Target, small ribosomal subunit protein uS15 from Trichodesmium erythraeum: MALKQQRKQEIIGEYQTHETDTGSADVQVAMLTEKITKLSAHLRNNKQDYSSQRGLLKMIGKRKRLLTYIQKQNQERYKALITRLGIRG

Starting antibody Fv: VH: EVQLVQSGAEVKKPGSSVKVSCKASGGSFKYYGASWVRQAPGQGLEWMGAIIGINGKTNYAQKFQGRVTITADESTSTAYMELSSLRSEDTAVYYCARETLLSAYLDYWGQGTLVTVSS VL: NFMLTQPHSVSESPGKTVTISCTRSSGIINKGLLQWYQQRPGSAPTTVIYEGSKRPSGVPDRFSGSIDSSSNSASLTISGLKTEDEADYYCQSLDVSSDTWIFGGGTKLTVL

Predicted starting complex, target first:
């Protein structure tokens, strides 16, 4: 129990260390995609971790807003980015 | 502030392989691509391939499919390009460059590595 | 894949304005995926225009980029031409369908 909960907190902390990083929209989408992938994998085996689930939903929402902005600016650049990062388009 | 520093010039015999390194200092390839571009003497720029830092996805120009392997080591912030079955027409300056994911803009270039293939 | 076609060479006198074209052979040219690189003799290339018209820090504003949709081409324009602008210039774009890079053949700018 204690070790599993401590590991869970370490995973959450790692994913949040880059949340305040400023950069171009593509770097932010890439960082969020990495964090979303890691946290989704964690949650498949820890379905009762509601705190991490809330964090995941926030990151998905932020990435969606960034991707919507990118798509409105240039559809071809949006397609390039999602292809390169393996995001379902 | 970001610098890409490539390994030194090499002289190779036909049929051999070369592996050129490209180390990023003051930055990394993690949220970027590492692209490799060569230039034969008196010729234009020729794209060889690239790797996406965060997921290791590679794409190669069809001309080099089967002969080129591009890799990256996140822990050392170093990208590598290996070209096999060398021929005299592979004599060129080989450049690495860091590429943005959205616009495919090469924001930093390495100094170039001369590879000479001669018998 | 598409091709990017540039003139082999252009020349112009100091103080004048020169334009280097880059024409895409198929599909619609995309400003947001188009770059221009300068390569002086013996040096690595450097970026002078990215995303069609943006200048990296340190590139003078006499360098400008534009798109002409009717000719499916991009242009690099250098005003107030200086002798240090004598270089090879390459356009480049991404082929999104194949995720591959396309370079133009290059243009040698001579400043007479």
């Amino acid at each position: 129990m204690a070790l599993k909960q401590q590991r869970k907190q370490e995973i959450i902390g790692e994913y949040q260390t880059h949340e305040t990083d400023t950069g171009s929209a593509d770097v932010q989408v890439a960082m969020l995609t990495e964090k979303i992938t890691k946290l989704s994998a964690h949650l498949r085996n820890n379905k009762q971790d509601y705190s991490s689930q809330r964090g995941l939903l926030k990151m998905i929402g932020k990435r969606k807003r960034l991707l919507t902005y990118i798509q409105k600016q240039n559809q071809e650049r949006y397609k390039a980015l999602i292809t390169r990062l393996g995001i379902r388009g | 502030e970001v610098q890409l520093v490539q390994s030194g010039a090499e002289v190779k015999k036909p049929g051999s392989s070369v592996k050129v390194s490209c180390k990023a200092s003051g930055g990394s390839f993690k949220y970027y691509g590492a692209s490799w571009v060569r230039q034969a003497p008196g010729q234009g720029l020729e794209w060889m391939g690239a790797i996406i830092g965060i997921n290791g996805k590679t794409n190669y120009a069809q001309k080099f499919q089967g002969r080129v392997t591009i890799t990256a080591d996140e822990s050392t912030s170093t990208a590598y390009m290996e070209l096999s079955s060398l021929r005299s027409e592979d004599t060129a300056v080989y450049y690495c460059a860091r590429e943005t994911l959205l616009s495919a803009y090469l924001d930093y270039w390495g100094q170039g590595t001369l590879v000479t293939v001669s018998s | 894949n598409f091709m990017l076609t540039q003139p082999h060479s252009v020349s112009e006198s100091p103080g004048k304005t020169v334009t280097i074209s880059c024409t895409r052979s198929s599909g619609i040219i995309n400003k947001g995926l188009l770059q221009w690189y300068q390569q002086r003799p013996g040096s690595a290339p450097t970026t002078v225009i990215y995303e069609g018209s943006k200048r990296p820090s340190g590139v003078p504003d006499r360098f400008s980029g534009s798109i002409d949709s009717s000719s499916n081409s991009a242009s690099l324009t250098i005003s107030g031409l200086k002798t240090e602008d004598e270089a090879d210039y390459y356009c480049q774009s991404l082929d999104v369908s194949s995720d591959t890079w396309i370079f133009g053949g290059g243009t040698k700018l001579t400043v007479l």

The site is mostly helical. One side is formed by target D26, V27, A30, M31 and E34, and the other by the stretch from target N74 to L85. Antibody residues carry HC or LC for heavy or light chain, and are numbered sequentially along each chain rather than by an antibody scheme.

At the start, HC Y31 in CDR-H1 lies across target V27, A30 and M31, while HC K30 forms a salt bridge with target E34. CDR-H3 spans the two sides, with backbone hydrogen bonds to target D26 and R84. Target R84 also pairs with HC E99 and LC D99, and target R77 with LC E51. All the structures and effects here are computational predictions judged at the interface, not measurements.

LC N30K with LC G32E lowers predicted affinity. In CDR-L1, LC N30 hydrogen bonds to target N74 and E76, whereas the lysine only grazes E76 despite its complementary charge. The new glutamate picks up a bond to target N74, but the pose shifts and heavy-chain contacts with target L81, T83 and R84 are lost. The starting Fv remains the working design.

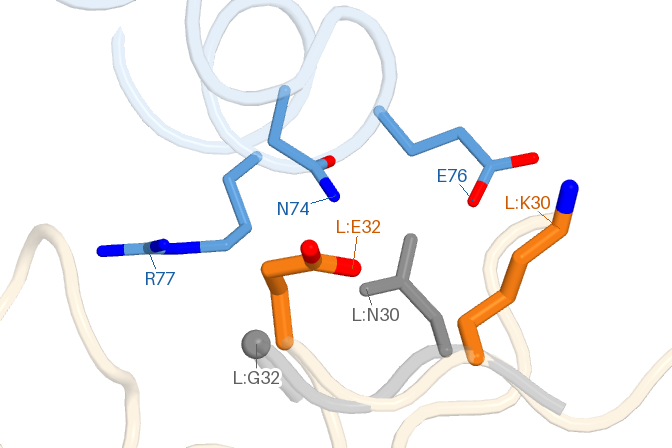
LC N30K and G32E near target N74, E76 and R77, with the old binder overlaid on the new pose, old side chains gray, new ones orange and target residues blue. The close-ups each come from a single predicted structure, whose polar contacts are dashed; the discussion ignores those that don't recur across predictions.

HC K57Y leaves predicted affinity about the same. The CDR-H2 lysine hydrogen bonds to the backbone of target T83, and the tyrosine rests against target R84 instead. This looks like an even trade of a polar contact for packing, and the mutation is not kept.

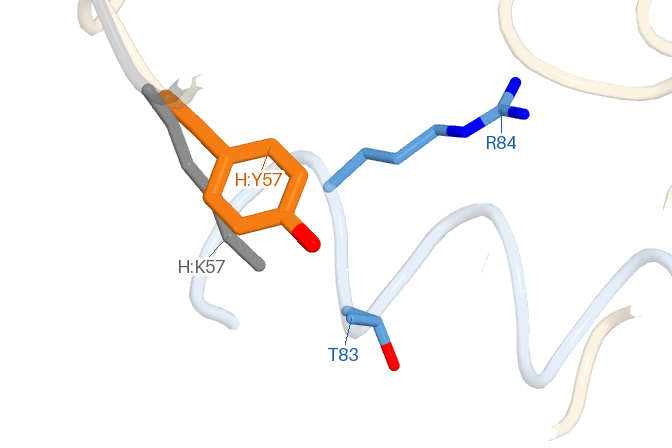
HC K57Y beside target T83 and R84.

The HC Y31F, HC I52Q mutant is a far poorer predicted binder. Phenylalanine still covers target A30 and M31, but lacks the hydroxyl that bonds to target E34. In CDR-H2, glutamine scarcely reaches target R84, which the isoleucine lies against. The backbone bond from HC L101 to target D26 also goes. Either mutation could be responsible.

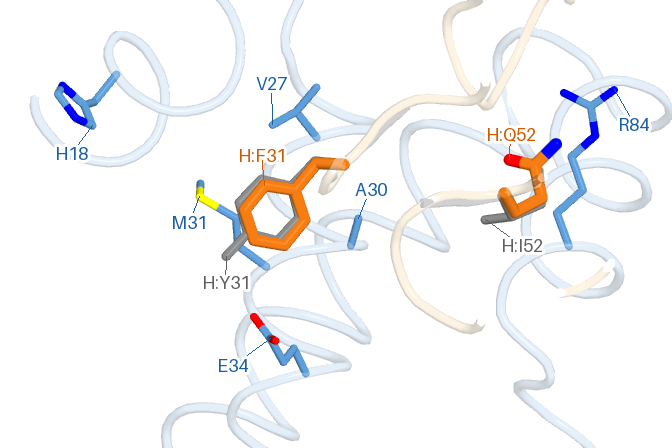
HC Y31F and I52Q with target V27, A30, M31, E34 and R84.

Combining LC G32T, L33R and V96M is expected to reduce affinity sharply. The threonine adds a hydrogen bond to target N74. However, LC L33, which lies against target E76 and R77, becomes a positive charge next to R77. In CDR-L3, methionine gives up nearly all of the valine's contact with target E76, K79 and A80. Repulsion and lost packing plausibly outweigh the new bond.

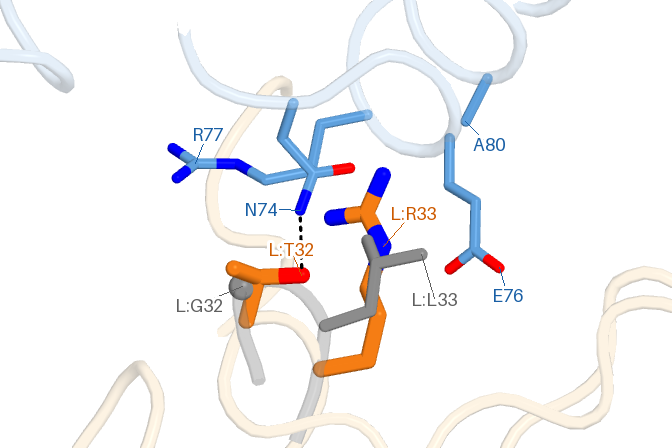
LC L33R and G32T among target N74, E76, R77 and A80.

With LC D99N, predicted affinity is slightly higher. This CDR-L3 residue exchanges its salt bridge to target R84 for a hydrogen bond and close packing with the same arginine. HC E99 already supplies a countercharge, so a neutral amide may be all that is needed here. The mutation enters the working design.

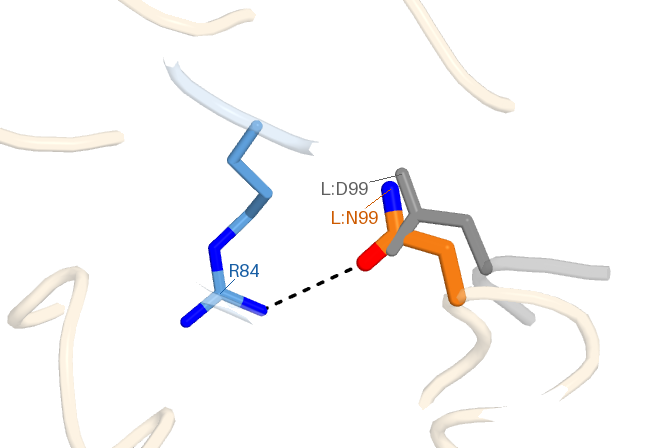
LC D99N next to target R84.

HC Y31I makes a much poorer predicted binder. Isoleucine finds plenty of nonpolar surface on target Y15, V27, A30 and M31, but cannot make the tyrosine's hydrogen bond to target E34. HC Y32 also loses target V27, and HC L101 its backbone bond to target D26. Both replacements of HC Y31 lose the E34 and D26 bonds, suggesting that the tyrosine helps seat the heavy-chain loops.

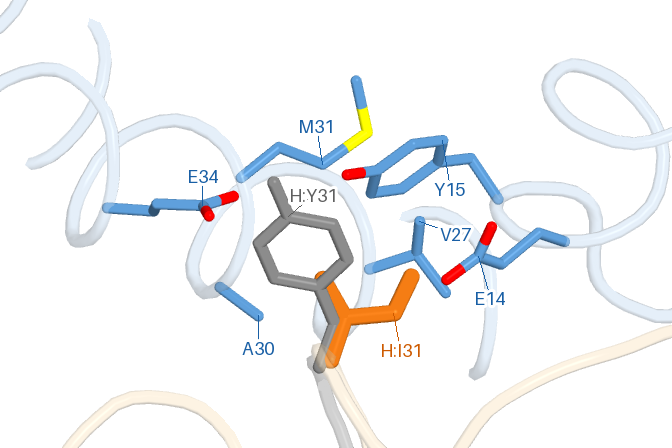
HC Y31I in overlay, with target Y15, V27, A30, M31 and E34.

Next door, HC Y32L lowers predicted affinity. Leucine contacts target V27 just as tyrosine does, and the mutant even gains contacts elsewhere, so the contacts do not explain the result. The working design keeps the tyrosine.

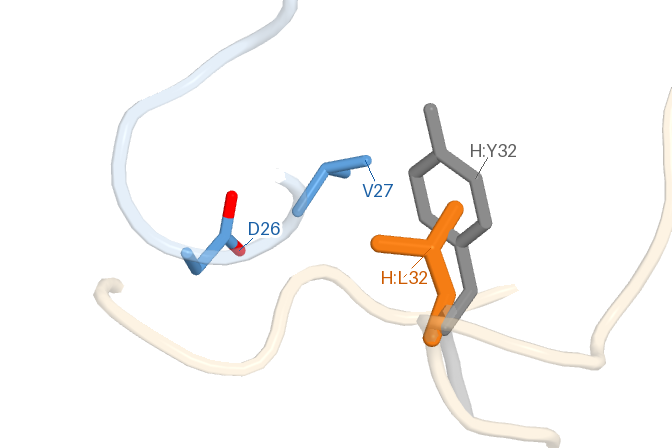
HC Y32L beside target D26 and V27.

HC I52T together with HC T100S is expected to enhance affinity. At HC 52, packing against target R84 dwindles to a light touch on R84 and L85. In CDR-H3, HC T100 only skims target D26, while serine hydrogen bonds to it, perhaps because a hydroxyl without a neighboring methyl orients more freely. That bond is a plausible source of the gain, though neither mutation is tested alone. Both are carried forward.

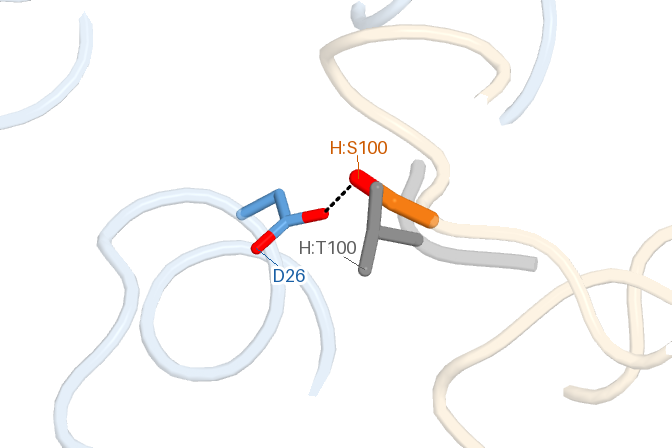
HC T100S next to target D26.

For HC T52Q, N55H and L102N together, predicted affinity is far lower. The CDR-H2 changes look harmless locally: glutamine hydrogen bonds to target R84, and histidine preserves the asparagine's bond to that residue's backbone. HC L102, though, nestles against target D26, I70, R77 and L81, with its backbone bonded to D26. Asparagine leaves that pocket for target T20 and G23, and the HC S100 bond to target D26 disappears. Losing a hydrophobic anchor is the likeliest cause, but the other mutations may contribute.

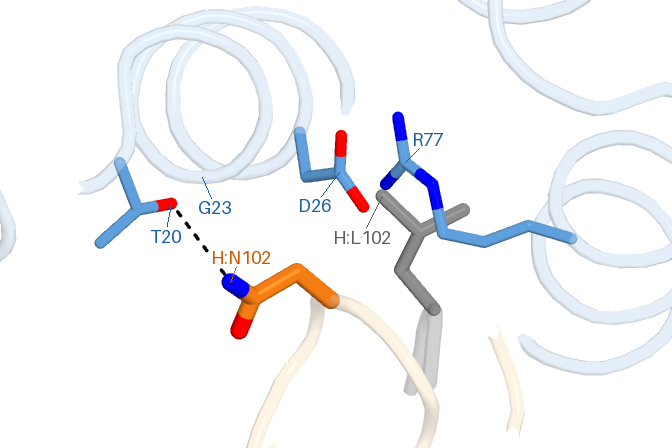
HC L102N in overlay, with target T20, G23, D26 and R77.

LC W101L gives a better predicted binder. The CDR-L3 tryptophan presses against target R84, and the smaller leucine hardly meets it. In exchange, LC L94 now contacts that arginine, the HC S100 backbone hydrogen bonds to it, and HC Y31 gains contact with target V27. Some contacts go, including the LC N30 bond to target E76, but removing bulk may let the surrounding loops fit target R84 better. The leucine joins the working design.

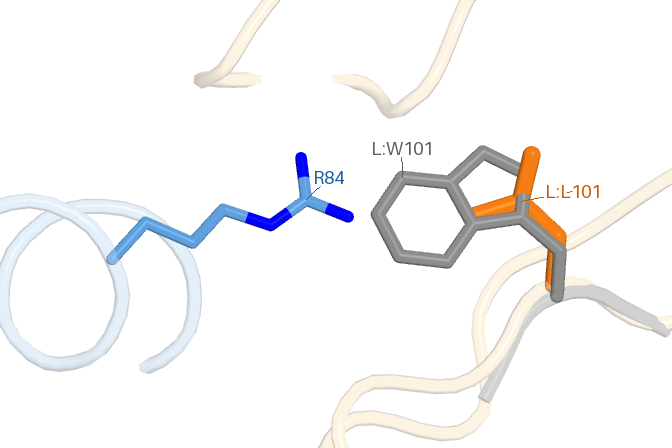
LC W101L in overlay, beside target R84.

Pairing LC G32W with LC Y50V is expected to reduce affinity. In the working design, the LC G32 backbone hydrogen bonds to target R77, and tryptophan replaces this with packing against target N74 and R77. The framework tyrosine has no steady target contact, and valine only brushes target T22. Despite new hydrogen bonds elsewhere, LC L33 loses target E76 and LC V96 loses target K79 and A80, so the light chain may sit less snugly on this helix.

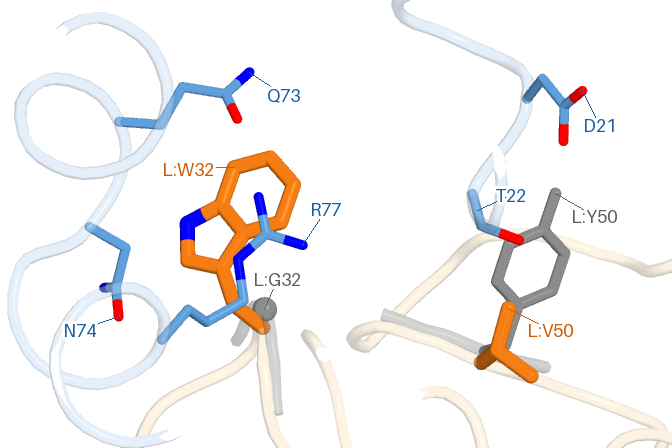
LC G32W and Y50V near target T22, N74 and R77.

The mutant carrying HC K30D, LC L33D and LC E51Y has far lower predicted affinity. Its complex cannot be placed reliably, so only the old contacts are informative. The mutations remove the side chains that form salt bridges with target E34 and R77, plus the leucine lying on target E76 and R77. In the old pose, the aspartates would also sit near target E34 and E76, where repulsion seems likely.

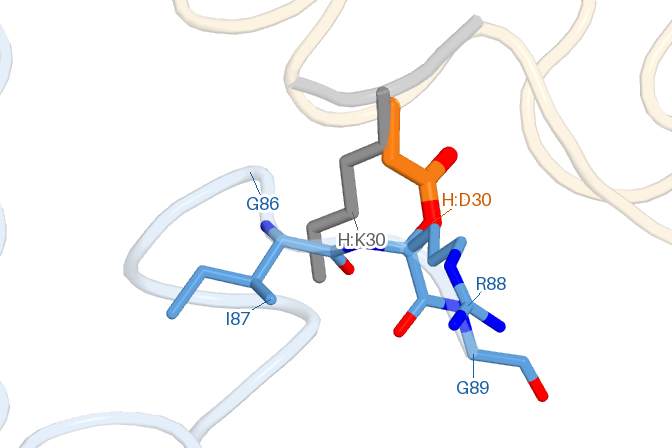
HC K30D in overlay, with target G86, I87, R88 and G89.

HC I54H, HC K57L and LC E51N together yield a much poorer predicted binder. HC 54 moves from target A30 and E34 to target L85. Leucine cannot make the lysine's bond to the target T83 backbone, and the salt bridge to target R77 becomes a neutral hydrogen bond. HC L102 also loses its backbone bond to target D26. Since HC K57Y gives up the T83 bond at no clear cost, the other losses are stronger suspects.

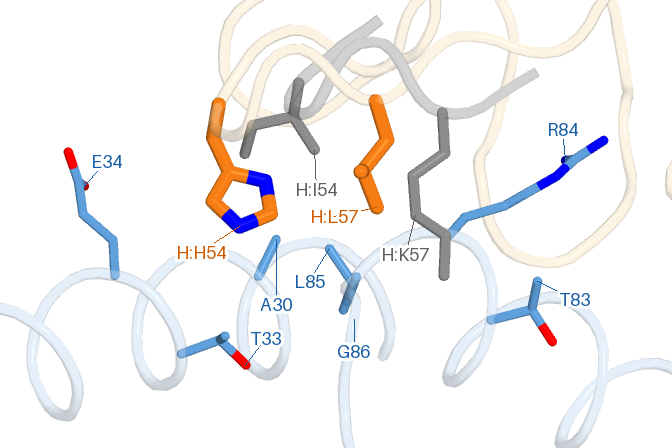
HC I54H and K57L with target A30, E34, T83, R84 and L85.

With HC S28T, G53N and I54V, predicted affinity is slightly higher. Neither HC 28 nor HC 53 contacts the target steadily, before or after. Valine keeps the isoleucine's contact with target E34 but not with target A30. The contacts offer no clear reason for this small gain. All three mutations pass into the working design.

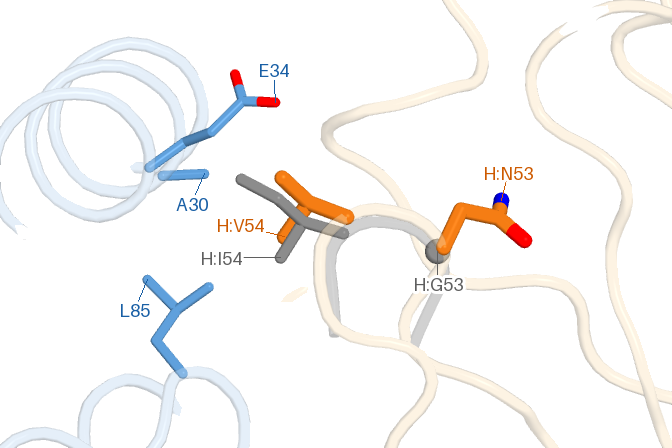
HC I54V and G53N near target A30, E34 and L85.

LC G32W with LC E51Y lowers predicted affinity. Tryptophan spreads over target Q73, N74 and R77, again at the expense of the glycine's backbone bond to R77. Tyrosine bonds to the backbone of target T22 in place of the glutamate's salt bridge to target R77. Extra packing apparently does not repay that arginine for its lost polar partners, and the working design is unchanged.

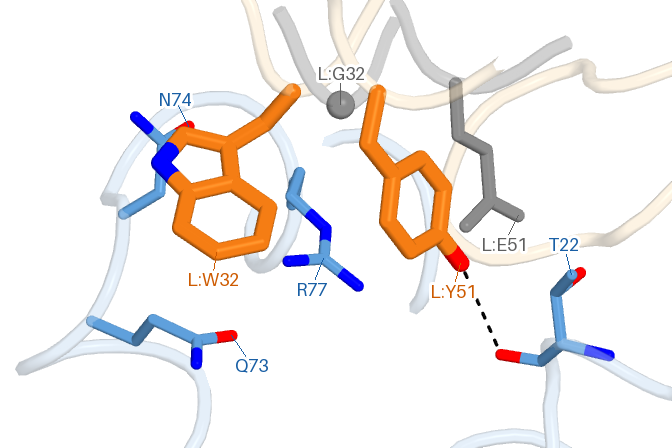
LC G32W and E51Y among target T22, Q73, N74 and R77.

The best design overall carries HC S28T, I52T, G53N, I54V and T100S with LC D99N and W101L, and it is a far better predicted binder than the start, with a confidently modelled interface.

Its sequence: VH: EVQLVQSGAEVKKPGSSVKVSCKASGGTFKYYGASWVRQAPGQGLEWMGAITNVNGKTNYAQKFQGRVTITADESTSTAYMELSSLRSEDTAVYYCARESLLSAYLDYWGQGTLVTVSS VL: NFMLTQPHSVSESPGKTVTISCTRSSGIINKGLLQWYQQRPGSAPTTVIYEGSKRPSGVPDRFSGSIDSSSNSASLTISGLKTEDEADYYCQSLDVSSNTLIFGGGTKLTVL

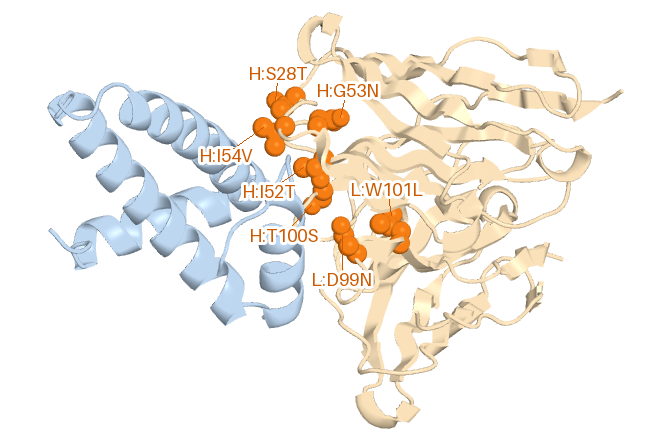
The final complex, with the target pale blue, the binder pale orange and side chains that differ from the start as orange spheres.

For this target, the predictions favor a CDR-H3 that ties target D26 to target R84. That means a small hydrogen-bonding serine at HC 100 and leucines at HC 101 and 102, which cover target L85 and L81 while their backbones make polar contacts. Around target R84, they favor a negative charge at HC E99, a neutral amide at LC 99 and leucine over tryptophan at LC 101. On the target V27 to E34 face, they favor tyrosines at HC 31 and 32, with the HC Y31 hydroxyl and HC K30 engaging target E34 and a compact aliphatic residue at HC 54.

Along target N74 to A80, the preferred light chain keeps what it starts with: LC N30 for hydrogen bonding, LC G32 and E51 as partners for target R77, and LC L33 and V96 for packing. That evidence comes from combined mutations, so it supports the group more firmly than any one member. The predictions argue against adding a side chain at LC 32, placing like charges beside target E34, E76 or R77, and replacing the hydrophobic anchors at HC 102 and LC 33 with polar residues.